The chemical problem at this site on proteasome subunit beta from Cryptomonas is to cover a surface rich in isoleucine and leucine while satisfying the charged side chains and the exposed backbone of a strand that run through it. The binder is a nanobody of 120 residues. All structures and outcomes here come from a model's predictions, and no binding was measured.

Target sequence: MDTIISIAGNDFAIIAMNTSVINSIVFVKEDLDKFMEIGKNKFLAVSGYPGDVAQFTDFIQKTLLLHSLRTGLPLSTHSVANCIRKEISECLRKNPFKISILLIGFDKGVGSSLYSVDNLGALQRMEYCVQGYAAFFLFSFLDRRYKPKMKIEDILDIIIQSKTILKNRFIINQINFLIKIVDSKGCRNIGII

Starting nanobody: EVQLVESGGGLVQAGGSLRLSCAASGFTLRDYQNYWYRQAPGKEREWVAAIIGEDIKIYADSVKGRFTISRDNSKNTVYLQMNSLKPEDTAVYYCNVLKDVGGDLYEEYWGQGTQVTVSS

Predicted structure:
Amino acid sequence: MDTIISIAGNDFAIIAMNTSVINSIVFVKEDLDKFMEIGKNKFLAVSGYPGDVAQFTDFIQKTLLLHSLRTGLPLSTHSVANCIRKEISECLRKNPFKISILLIGFDKGVGSSLYSVDNLGALQRMEYCVQGYAAFFLFSFLDRRYKPKMKIEDILDIIIQSKTILKNRFIINQINFLIKIVDSKGCRNIGII
Amino acid sequence: EVQLVESGGGLVQAGGSLRLSCAASGFTLRDYQNYWYRQAPGKEREWVAAIIGEDIKIYADSVKGRFTISRDNSKNTVYLQMNSLKPEDTAVYYCNVLKDVGGDLYEEYWGQGTQVTVSS
């Protein structure tokens, strides 16, 4: 069960990722090879058919690295989103990758942004998104609760309430979220809830 | 040596207040995410409050508006101010800290707990 909840604030974005049991000495990540940082202030989540996820993740990581080396300049979040859209549209000879993309970033002068790209290359900017089976149960809740310019405490409260909704719906005893922030300082972990 | 020591528990009347302290030694609390948990008899341990990120304070719904978490970095101590106490708040309260040490690894310490009993 892979659940990602992403919510854009004004100058930051919050990513909540479900995680496995924490022990007292070692924290073991679960399914984190589906997620990668792009530079210091962008985060990419790829989900879908496992072979396609692995192939696309490797491909796009190398493609974006090459672009950075050629130009000496990091791409904006919008530019990365369009690069991903282009690659999905072009890289398949007859069939698209069977994947979904969530891109979260911060750009100086613009703020935070959230993009989704589907397996057909449809690009959409979003203010919040849920990836995984939980989407069906959380979208209406998020749609009612999301407001522009939310404080981080209010976003974290939404994530805490989302845990209760999922626990009640899926008969899941424990849901823990690793909380990441993406802002002008970059992408970093800020806690586990 | 690393220690977390809770104090401030006791018996209090419903509607009353208590302040719990968790004193840290052997490490700097500011470098850690700080948590309070509680465990009532016969129940699972539950999260109560936390300080995460850069001093972001969050609370479980059951205590929001009644409990306040705070940290005094000069005393290397985290506090839980508990107001408007209810019999349902009766539990052993535990201090917990987590630190991201890189490479998907976390360093964790627990205190031994302090009993809070709220009489009706």

Residues are numbered sequentially along each chain, without an antibody numbering scheme. At the start, the binder's G53 and Y35 hydrogen-bond to the backbone of target I190 and I192, while its Q33 and I52 rest against the same strand. Binder W47, I56 and I58 cover a helical face that includes target I152, L156 and I160. From CDR3, D100 and Y106 hydrogen-bond to target N189. Each variant is made from the best design so far and compared with it.

Q33N/I52L/I56K is a far poorer predicted binder than the start. Binder Q33 in CDR1 and I52 in CDR2 originally lie against target G191, with I52 also on I190, and I56 packs on target I152 and E153. The model cannot place the mutated binder with confidence, so there are no new contacts to read and no way to single out one mutation.

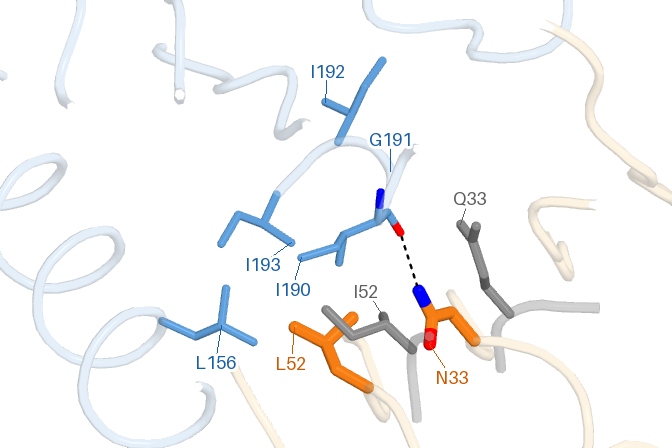
I52L and Q33N near target L156 and I190 to I193, with old side chains in gray, new ones in orange and target residues in blue. These views use one predicted model apiece and draw its polar contacts as dashes; the discussion ignores those that don't recur across predictions.

Q33R alone is also predicted to bind far worse. The glutamine's packing on target G191 gives way to a complex with no reliable arrangement. A plausible inference is that a long, positively charged side chain fits badly against this largely nonpolar stretch of strand.

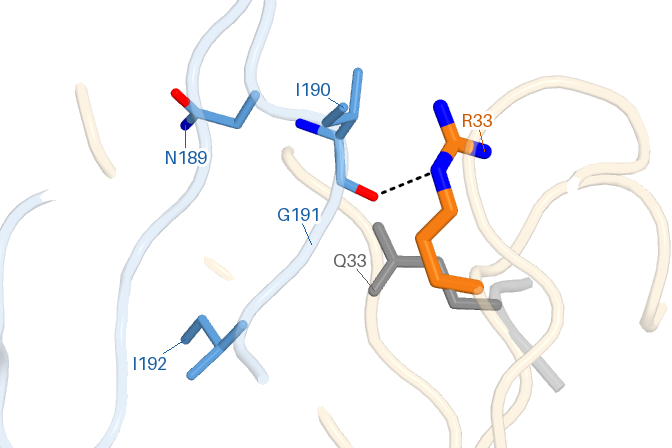
Q33R beside target N189, I190, G191 and I192.

K57S/Y106L makes a poorer predicted binder. In CDR2, K57 only grazes target E153, and serine makes no lasting contact. In CDR3, leucine keeps the tyrosine's packing on target I192 but cannot hydrogen-bond to N189. Binder I52 also shifts from target G191 toward L156. Losing the ring at 106 may be the cost, although the two mutations are not separated.

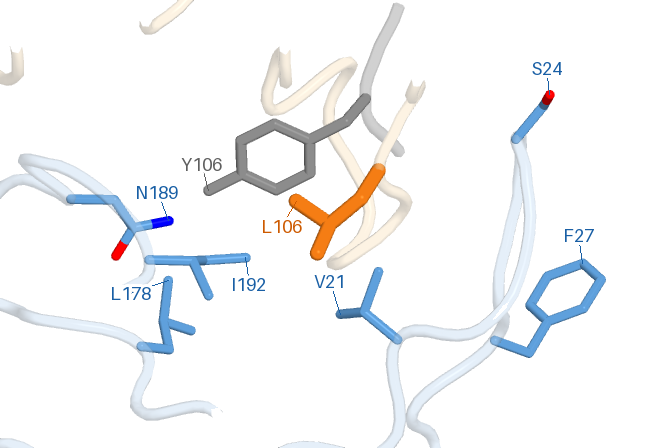
Y106L among target F27, L178, N189 and I192.

D104Y leaves predicted binding about the same. In the starting design this CDR3 aspartate has no stable partner, whereas tyrosine reaches target V28, L32, L178 and K180, and binder E108 gains a backbone hydrogen bond to target S24. The added contacts bring no clear benefit, and the start remains the best design so far.

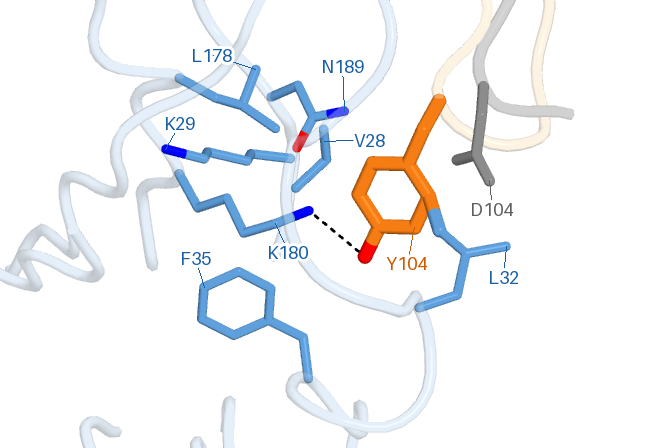
D104Y with target V28, L32, L178 and K180.

G53A is a far better predicted binder and becomes the best design so far. This CDR2 position keeps its backbone hydrogen bond with target I190, and the new methyl group packs on that residue. Next door, binder E54 gains a salt bridge with target R188. Alanine probably helps both by adding nonpolar contact and by restraining a flexible backbone where it pairs with the target strand.

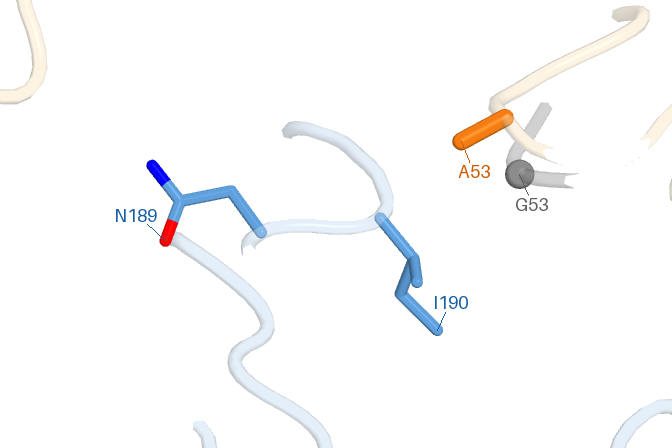
G53A next to target N189 and I190.

G103H/D104G/L105Y, built on the alanine design, is predicted to bind worse. In that design, binder D104 packs on target L178, forms a salt bridge with K180 and hydrogen-bonds to N189. Glycine trades all this for a backbone hydrogen bond with target E30. Y105 packs on target K29 where leucine only brushed V26 and F27, and position 103 finds no regular partner before or after. Removing the aspartate's interactions is a likely, though not isolated, cause.

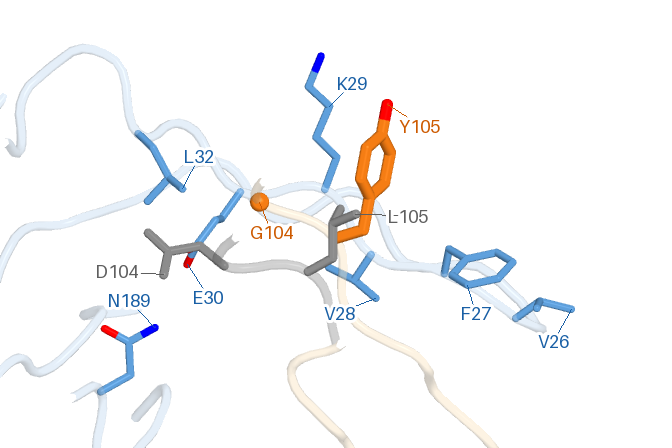
D104G and L105Y near target V26 to E30, L32 and N189.

With A53S/Y106F/E108Q, predicted binding is essentially unchanged. Serine preserves the contacts of alanine and adds a hydrogen bond to the backbone of target I190. F106 loses the tyrosine's hydrogen bond to target N189 but packs on it and on F27, L178 and I192. Q108, in CDR3, packs on target I25 where glutamate just skimmed S24. The set is not kept.

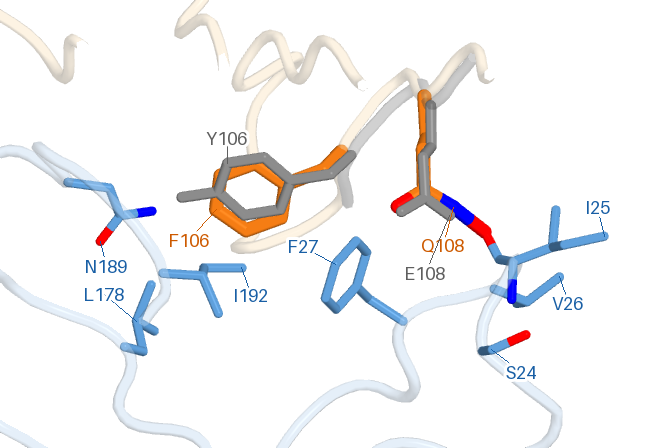
Y106F and E108Q with target S24 to F27, L178, N189 and I192.

L105R/Y106F/E108Q is a better predicted binder, and all three mutations are carried forward. F106 packs on target V26, L178, N189 and I192, and its backbone hydrogen-bonds with V26. Q108 goes beyond the glutamate's marginal contact, hydrogen-bonding to the backbone of target I22, N23 and S24. R105, like leucine, hardly meets target V26 and F27. This variant differs from the previous one only in having A53 and R105, so those positions affect the result, though their own contacts do not explain how.

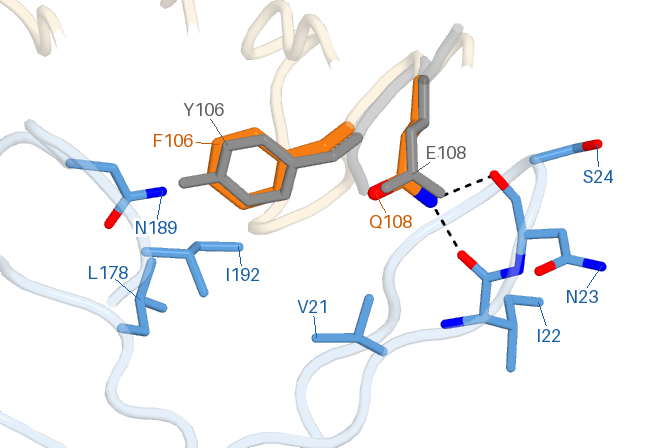
Y106F and E108Q with target V21 to S24, L178, N189 and I192.

Q108N is predicted to bind about as well as this new best design. The shorter amide loses the glutamine's hydrogen bonds to the target backbone and only skims I22 through V26. Those bonds therefore seem to contribute little. Glutamine stays.

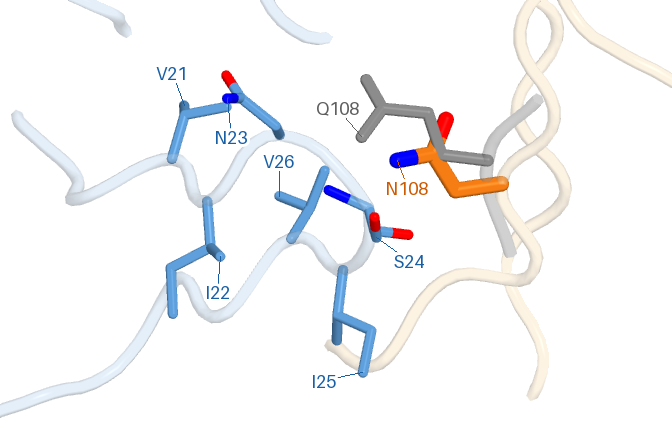
Q108N alongside target V21 to V26.

D104E likewise makes no appreciable difference to predicted binding. Glutamate reproduces the aspartate's salt bridge with target K180 and hydrogen bond to N189, suggesting that the loop can absorb an extra methylene when the acid group is preserved. Aspartate is retained.

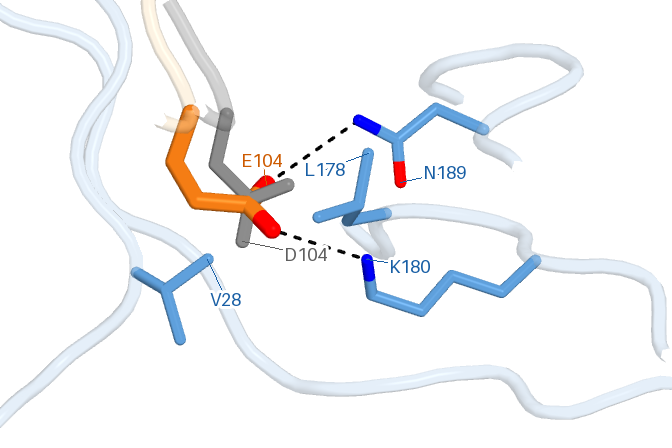
D104E with target V28, L178, K180 and N189.

I52P/F106Y is a far poorer predicted binder. Beforehand, binder I52 packs on target I190 and G191, and F106 lies against V26, L178, N189 and I192. Afterward, the model finds no dependable placement. Tyrosine was accommodated at 106 in earlier designs, so suspicion falls on proline, which lacks a backbone NH and could distort CDR2 right beside its pairing with the target.

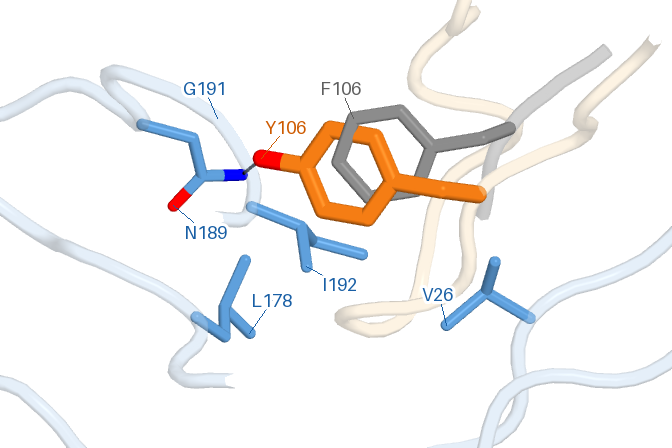
F106Y near target V26, L178, N189, G191 and I192.

Q33Y/I52L/A53L comes out about level in predicted binding and is not adopted. Y33 packs on target I190 and G191, replacing the hydrogen bond that Q33 now makes to the I190 backbone. L52 leaves I190 and G191 for target I193, while L53 keeps the backbone pairing and packs on target R188 and I190. Binder W47 loses target I193, and binder D61 loses its hydrogen bond to target T164. Gains and losses may cancel, but there is evidently room for larger side chains at 33 and 53.

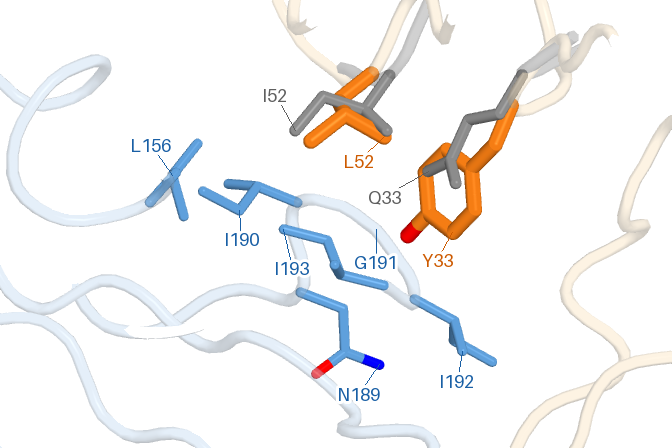
Q33Y and I52L with target L156 and N189 to I193.

D100S/R105K is predicted to bind worse. Serine barely reaches target N189, to which the aspartate hydrogen-bonds, although the backbone of binder G103 picks up a bond to that residue. Lysine keeps the charge at 105 and remains peripheral, near target V26. The lost aspartate bond is the more visible explanation, but either mutation could contribute.

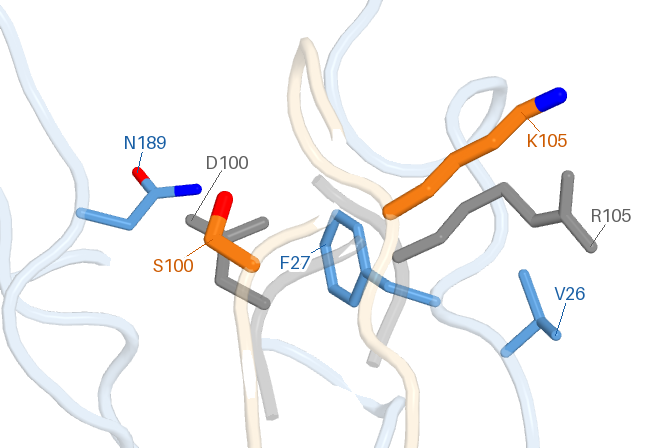
R105K and D100S near target V26, F27 and N189.

D104I is a poorer predicted binder. Isoleucine packs on target V28 and L32 but gives up the salt bridge with K180 and the hydrogen bond to N189. The backbone of binder G103 again bonds to N189 without making up the difference. It appears that a modest nonpolar contact does not repay the loss of the acid's interactions.

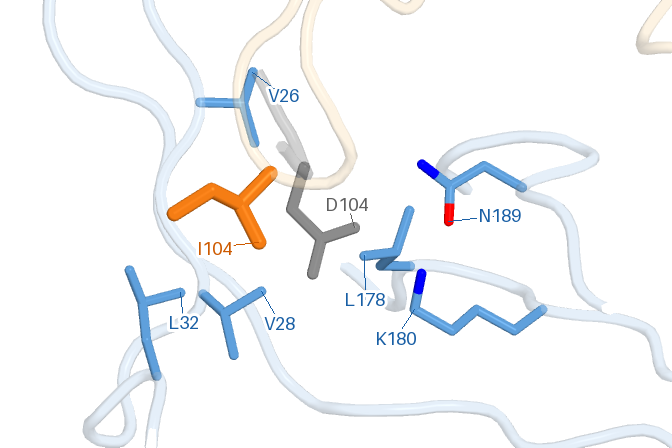
D104I among target V28, L32, K180 and N189.

D100E/R105G/F106S is predicted to bind far worse. E100 no longer hydrogen-bonds to target N189, and S106 abandons the phenylalanine's contacts with V26, L178, N189 and I192. Both now lie against target F27, which G105 scarcely touches, and binder D61 loses its bond to target T164. CDR3 seems to have lost a polar and a nonpolar anchor together, so their separate costs are unknown.

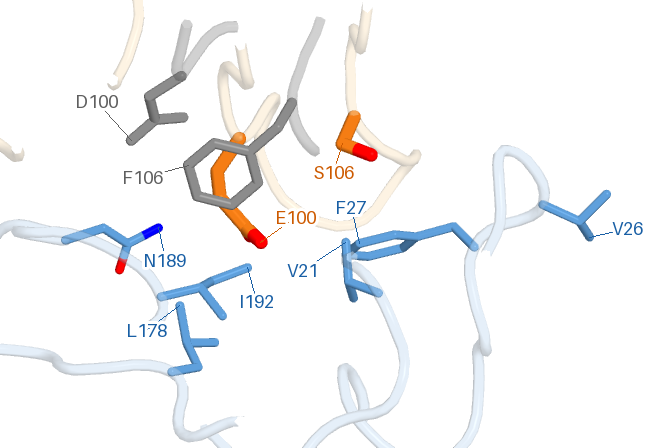
F106S and D100E with target V26, F27, L178, N189 and I192.

Q33W/D104W is a better predicted binder and is kept. W33 retains a hydrogen bond to the backbone of target I190 while packing along N189, I190 and G191. W104 gives up the aspartate's bonds to target K180 and N189 and settles among M17, F27, L32, F35, F43 and L178. Binder F106 loses its packing on N189. The broad indole may bury enough nonpolar surface to replace the acid, which isoleucine apparently could not, but neither tryptophan was tested alone.

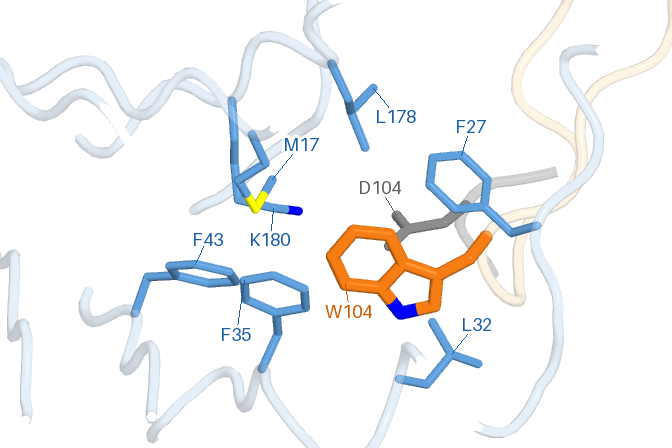
D104W among target M17, F27, L32, F35, F43, L178 and K180.

The best design overall is therefore Q33W/G53A/D104W/L105R/Y106F/E108Q. It has a confidently modelled interface and is predicted to bind far better than the start.

Final nanobody: EVQLVESGGGLVQAGGSLRLSCAASGFTLRDYWNYWYRQAPGKEREWVAAIIAEDIKIYADSVKGRFTISRDNSKNTVYLQMNSLKPEDTAVYYCNVLKDVGGWRFEQYWGQGTQVTVSS

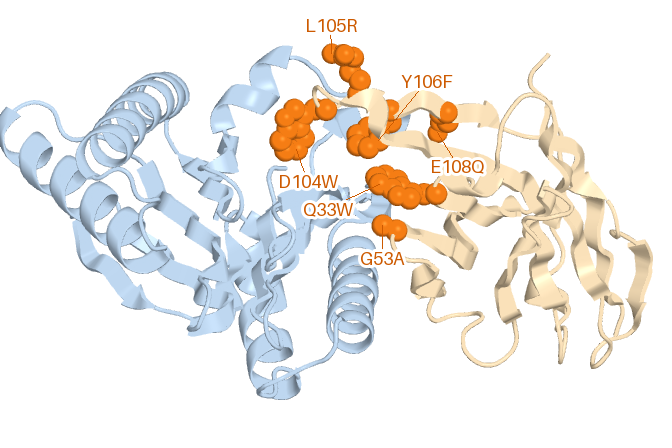
The whole final complex, with the target in pale blue, the binder in pale orange and side chains that differ from the start as orange spheres.

The predictions favor a binder that pairs with the backbone of target I190 to I192 and surrounds those hydrogen bonds with nonpolar packing. Binder position 53 gives the clearest single gain, with alanine preferred to glycine, and serine and leucine tolerated in combinations. Position 33 accommodates an aromatic ring, with tryptophan in the best design, and 52 suits a branched aliphatic residue. Binder Y35 on the strand, W47 and I58 on target L156, I160 and I193, and the salt bridges from binder E54 and K64 to target R188 and D157 complete this side, though none was mutated.

In CDR3, the predictions favor an aromatic ring at 106 over target L178 and I192, and aspartate at 100 facing target N189, although both preferences rest on combined mutations. Position 104 can use an acid against target K180 or, in the best design and alongside W33, a tryptophan in the hydrophobic patch around target L32, F35 and F43. Position 108 accepts either amide, and 105 makes little direct contact. The choices to avoid are arginine at 33 and isoleucine at 104, and probably also proline at 52, glycine at 104 and a nonaromatic residue at 106.